Scientist: A phenylalanine on a helix of shikimate kinase from Lachnospiraceae, our target, lies in the site addressed by a 78-residue helical minibinder.

The target sequence is MQIYLIGFMGTGKTSTGEALSKLTGRELFDTDDLIVSQERKSITEIFKESGEEGFREIETGVFKKLSEKQGNSIISCGGGAPLREKNVSYMKKNGTVVRLTATAETVYDRVKGDTLRPLLQAKDPLERIKTLMNQREEAYSAAADITVETDDKTPEEVAAIICESLTK

The starting binder is PSKEELKELLRRLKEVNEEVEKAMAEGVGVKEALKKANKVLKEADDAEEQIIEAGLRKEYERVAERAKMNILVYYRFH

This is the structural model for those sequences.
């Protein structure tokens, strides 16, 4: 059974995935890396050449391939992946969907620099982040089998909680 | 295309980059702004050889990188 990690950017998917990989011995894959490797193109090149729709078709194809494999890997999913019901259907076919959450304040503190530059033009960047997170709430909640709050926890603590939940 | 036409293309890319950034900050019309910017970016990339030959490499790289960053920010939040 695969473990699919979902969540908004800045919720610690990468660091939790690494800690979970160490704790369980499972191999960690990132769907963005799988897309780039398969297409031999960067995310921005794919968007440029095929548009957002073309990118999302490629992404769904990656989830389809992952769903056809027997294994126990950890899959870190792109933040938009759970917004397509078909992707979630593929995840649940052979895995457990684990949602990581954090407060908007924690996300803001974790994501800085060039990632926030367009949002820093807003009068209230924190409120803009809250709005973006709220827009995804229904989709993430519907997709998740397990939800783990990451605020005030180390990646190792989050990974341990995930393991406990999976053994129940 | 003339050097002036290539300069105008790069100026338009700068403009659509700013439109995307404003749209993302306001949360309105982001998809439409990004689609417009992607079209202009593609035009600029198709003319890359001529842009470089015209001595406009530095400006091209700056506005193209900004467009790339806007796509990545959009992807991270959508």

Colleague: Every structure and binding effect here is computed, with nothing measured. Each mutant is compared with the incumbent, the best design so far.

Scientist: Binder G29, in a loop, has no steady target contact. True or false: G29N strengthens predicted binding.

Colleague: False; it gets much weaker, and no reliable pose emerges. The loop may need a backbone shape that glycine adopts most easily.

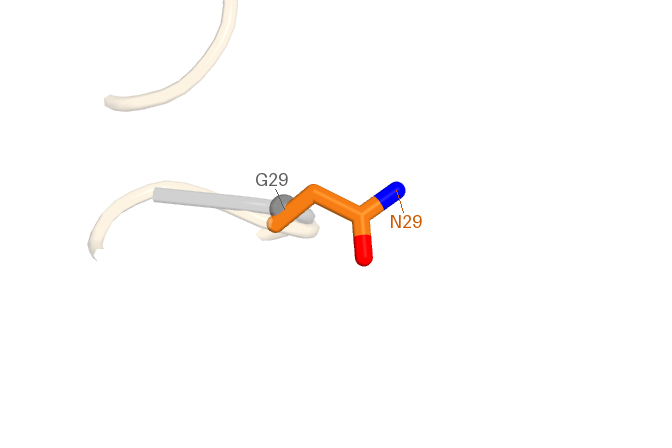
G29N overlaid on the earlier pose, with the old side chain gray, the new one orange, and no target residue, otherwise blue, near enough to draw. Only one of the repeated predictions is pictured each time, with dashes for its possible hydrogen bonds; some don't hold up in repeat predictions, and the text doesn't count them.

Scientist: Binder I71, in helix 3, packs against target T44 and F47. Would I71Y be a step backward?

Colleague: Yes, predicted binding worsens, and the placement becomes uncertain. Tyrosine may fit that spot less well than compact isoleucine.

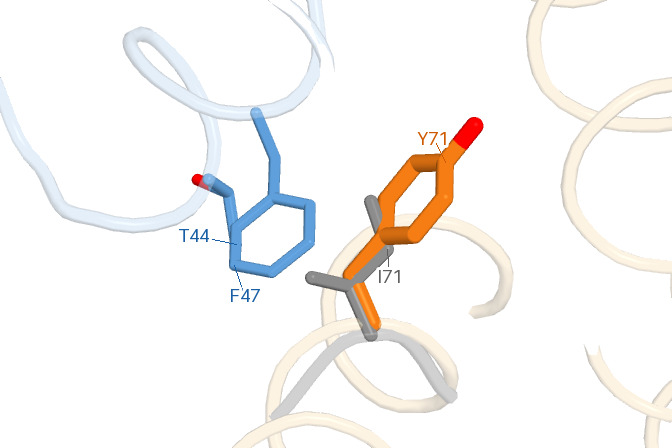
I71Y beside target T44 and F47.

Scientist: Binder K42, in helix 2, grazes target K48 and E49. What's the verdict on K42P?

Colleague: Unfavorable: weaker predicted binding, without a dependable pose. Proline could disrupt the helix, besides removing lysine's charge.

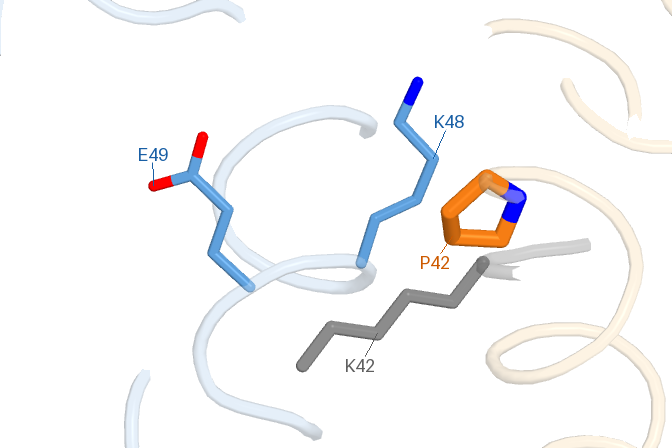
K42P near target K48 and E49.

Scientist: Binder A25, in helix 1, rests against target Q121 and A122. Is A25V predicted to strengthen or weaken binding?

Colleague: To weaken it greatly, leaving the docking unresolved. Branched valine probably crowds a close approach.

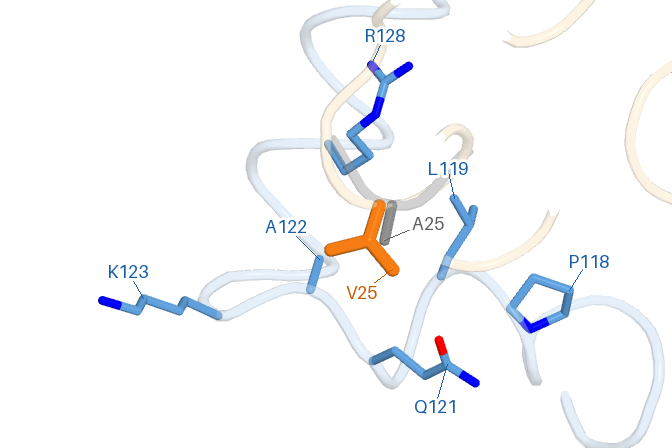
A25V overlaid on the earlier pose, near target P118, Q121, A122 and R128.

Scientist: Back to binder I71, against target T44 and F47. True or false: I71E improves predicted binding.

Colleague: False; it falls sharply, with no trustworthy pose. Burying a charge against phenylalanine is costly, and together with tyrosine this suggests a need for a modestly sized nonpolar residue.

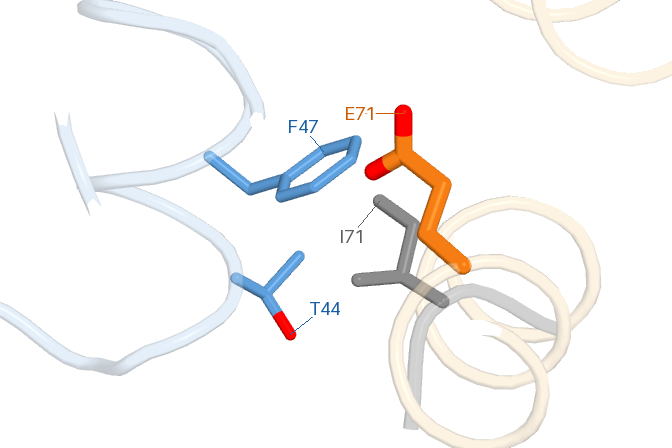
I71E beside target T44 and F47.

Scientist: Binder L9, in helix 1, makes no lasting target contact. Would L9K set us back?

Colleague: No, it's a predicted step forward and becomes the incumbent. Lysine also stays clear of the target, and binder V73 loses contact with target P118. The contacts don't explain the gain.

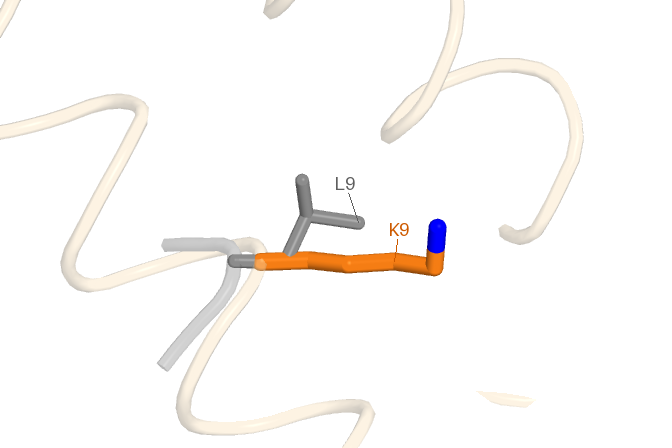
L9K, with no target residue close enough to draw.

Scientist: Binder M24, also in helix 1, packs against target P118. What's the verdict on M24L?

Colleague: Favorable: much stronger predicted binding, so it joins L9K in the incumbent. Leucine keeps the P118 contact, and the backbone at 24 and 25 hydrogen-bonds to target R128. Binder L34 and L72 reach target F47 and I43 respectively, though binder Y74 leaves F47 and the tail loses backbone bonds. Less flexible leucine may seat the helices better.

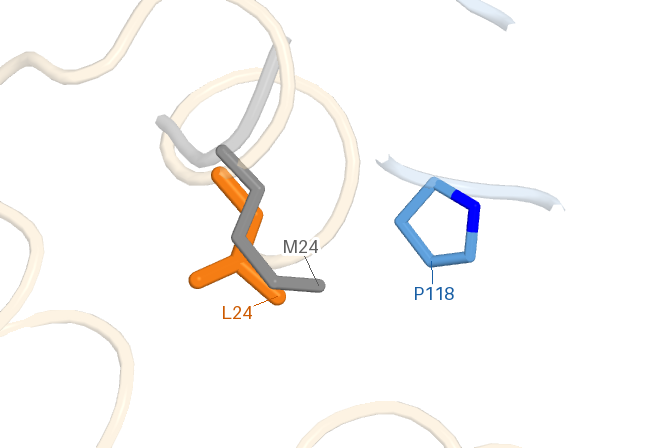
M24L against target P118.

Scientist: Binder V73, in helix 3, touches target P118 in this incumbent. Should V73Y strengthen or weaken binding?

Colleague: It's predicted to weaken it greatly. Tyrosine packs against target T115, R117 and P118, hydrogen-bonding to R117 and the D114 backbone, while binder L34 loses target F47. The bulky ring may shift the binder at a cost its new bonds can't repay.

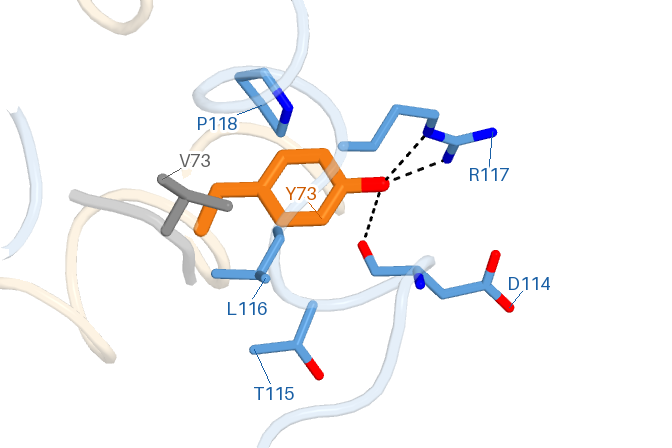
V73Y beside target D114 through P118.

Scientist: Binder F77, late in helix 3, nestles among target F8, M9, L116, L119 and L132. True or false: F77I strengthens predicted binding.

Colleague: False; it's essentially unchanged, so F77 stays. Isoleucine keeps M9 and L132, and backbone bonds form from it to target R136 and from binder H78 to target R56. These may offset the lost packing.

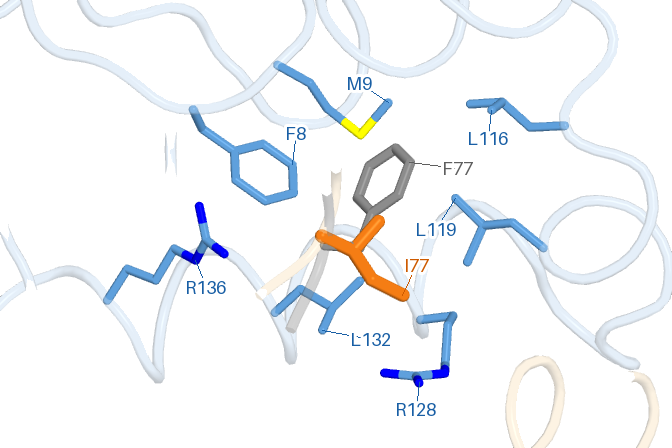
I77 replacing F77 near target F8, M9, L116, L119, L132 and R136.

Scientist: Binder K42 now packs against target K48. Would K42L be a step backward?

Colleague: Yes, predicted binding worsens badly. Leucine still touches K48, but binder L34 and L72 lose target F47 and I43 as other contacts form. Since proline also fares worse, lysine's charge or reach may matter.

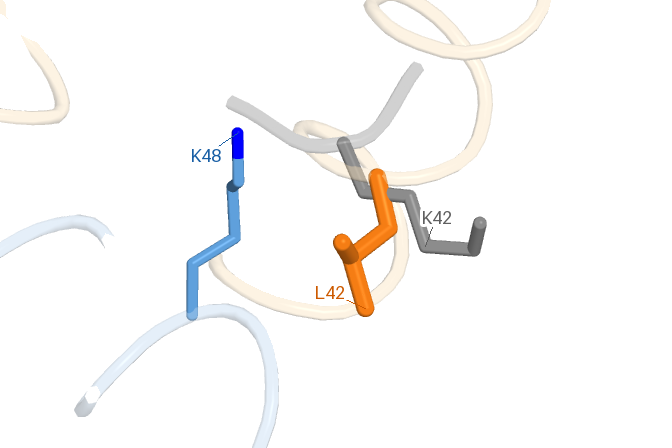
K42L beside target K48.

Scientist: Binder R76, in helix 3, lies against target M9. What's the verdict on R76F?

Colleague: Unfavorable: far weaker predicted binding. Phenylalanine touches target M9 and L116, but binder F77 loses L116, and binder K31 loses its salt bridge to target E52. The ring may compete with its neighbor, and it can't pair with target D32 as arginine does in the starting design.

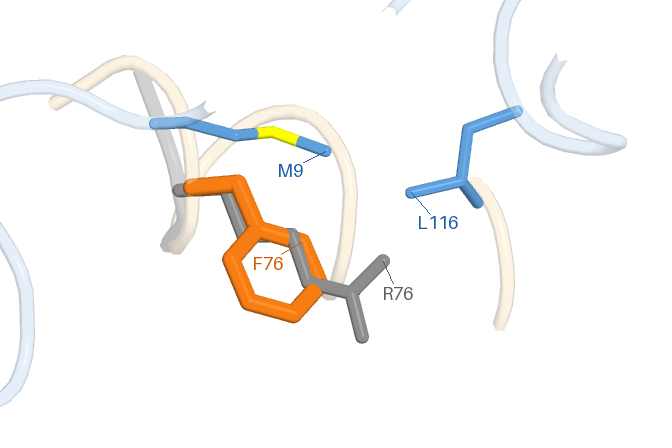
R76F near target M9 and L116.

Scientist: Binder N38, in helix 2, packs against target F47 and K48 and hydrogen-bonds to the F47 backbone. Is N38I predicted to strengthen or weaken binding?

Colleague: To strengthen it, and the swap enters the incumbent. Isoleucine gives up the hydrogen bond but touches both residues. An aromatic ring and lysine's hydrocarbon stem probably suit a nonpolar partner.

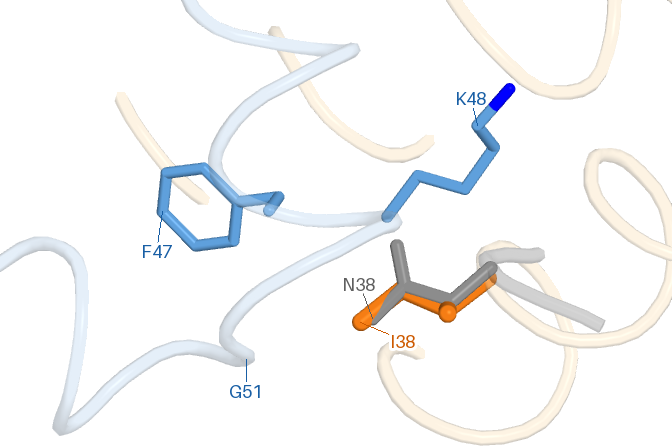
N38I near target F47, K48 and G51.

Scientist: Binder E26, in helix 1, only brushes target R128. True or false: E26R strengthens predicted binding.

Colleague: False; it gets far weaker. Arginine likewise just grazes R128, and binder K31 and L34 lose target E52. Repulsion between the arginines may contribute.

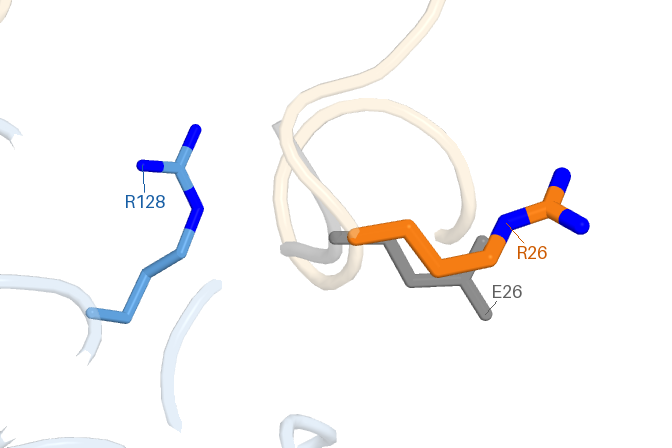
E26R near target R128.

Scientist: Would E26D, at that same glancing contact with target R128, be a step backward?

Colleague: Yes, predicted binding worsens, though less severely. Aspartate still skims R128, and binder V73 gains target L116. Negative charge alone seems insufficient; glutamate's length or greater helix preference may count.

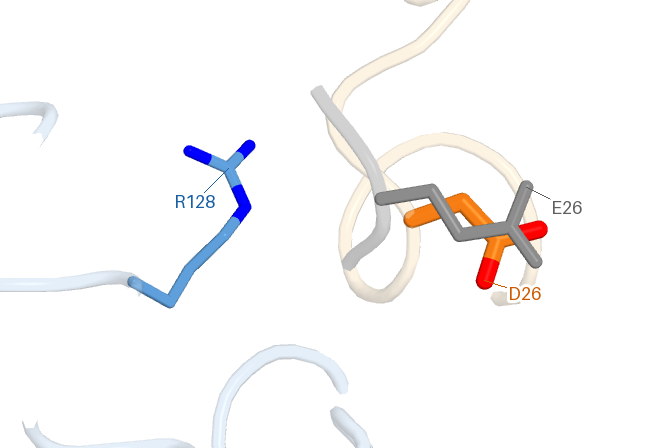
E26D near target R128.

Scientist: Binder V73 still touches target P118. What's the verdict on V73Y with I38 present?

Colleague: Unfavorable: weaker predicted binding. Tyrosine bonds to the target's D114 backbone and packs against D114, T115 and P118. However, binder E21, K31 and L34 lose target P118, E52 and F47 respectively, again suggesting that bulk here displaces other contacts.

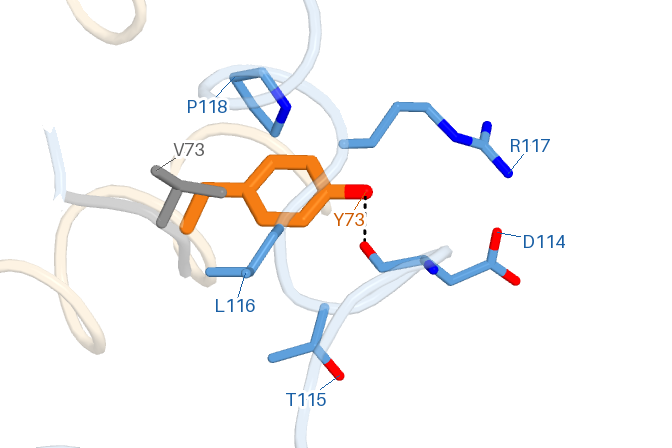
V73Y in the I38 background, beside target D114 through P118.

Scientist: Binder K31, in helix 2, forms a salt bridge with target E52. Should K31G strengthen or weaken binding?

Colleague: It's predicted to weaken it greatly. Glycine makes no steady contact, and binder L34 also leaves E52. Both the missing charge pair and a looser helix could be responsible.

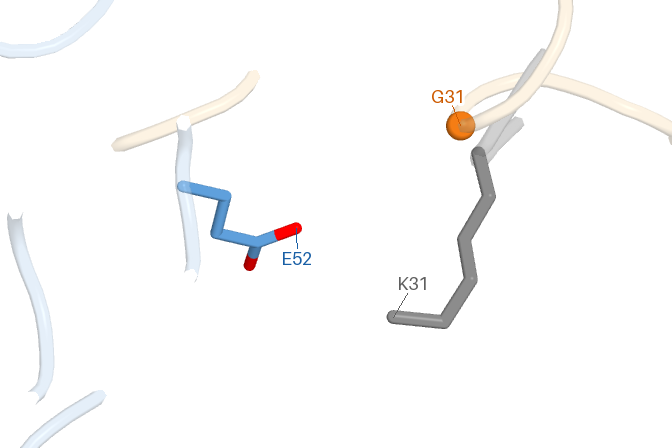
K31G near target E52.

Scientist: Binder Y75, in helix 3, hydrogen-bonds to target D32 and packs against D32, I43, F47, F55 and R56. True or false: Y75G improves predicted binding.

Colleague: False; it gets weaker. Glycine offers only a backbone bond to R56, presumably leaving the pocket empty.

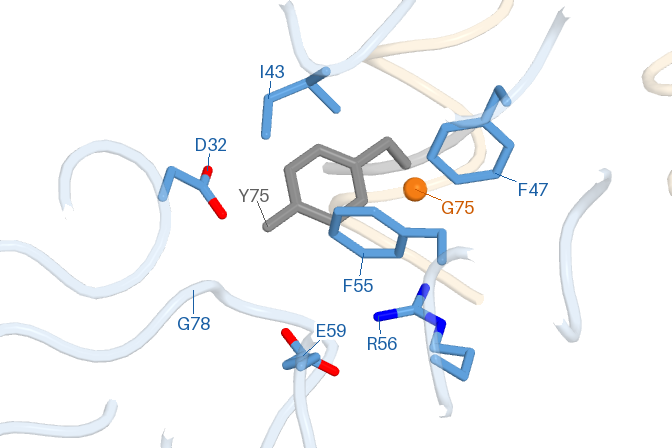
Y75G among target D32, I43, F47, F55 and R56.

Scientist: Which design comes out best overall?

Colleague: The one carrying L9K, M24L and N38I, with a confidently modelled interface and far stronger predicted binding than the start.

Its sequence is PSKEELKEKLRRLKEVNEEVEKALAEGVGVKEALKKAIKVLKEADDAEEQIIEAGLRKEYERVAERAKMNILVYYRFH

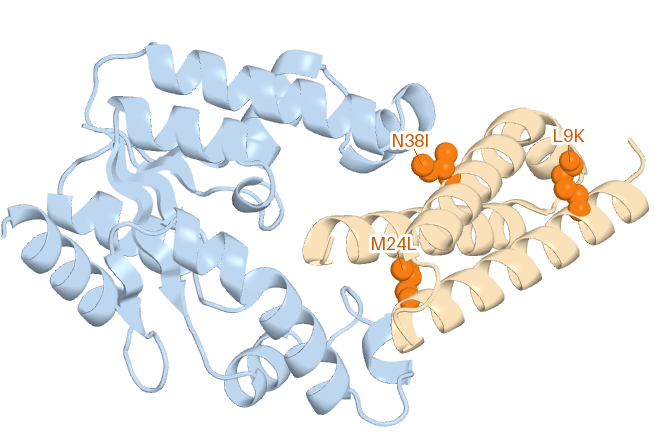
The final complex, target pale blue and binder pale orange, with changed side chains as orange spheres.

Scientist: So what does this target want from a binder?

Colleague: The predictions favor nonpolar packing around target F47, with isoleucine at binder positions 38 and 71 and tyrosine at 75 reaching target D32. Near target P118 and A122, they favor binder L24, a small A25 and a compact V73. Binder position 77 accepts phenylalanine or isoleucine against target M9 and L132.

Among the binder's charges, they favor keeping K31 opposite target E52, along with E26, K42 and R76, and choosing lysine at 9 for reasons the contacts leave unclear. They disfavor extra bulk at 25, 71 or 73, an acid at 71, proline or glycine at the helical positions tried, and asparagine in place of loop G29. Added contacts alone don't guarantee better predicted binding.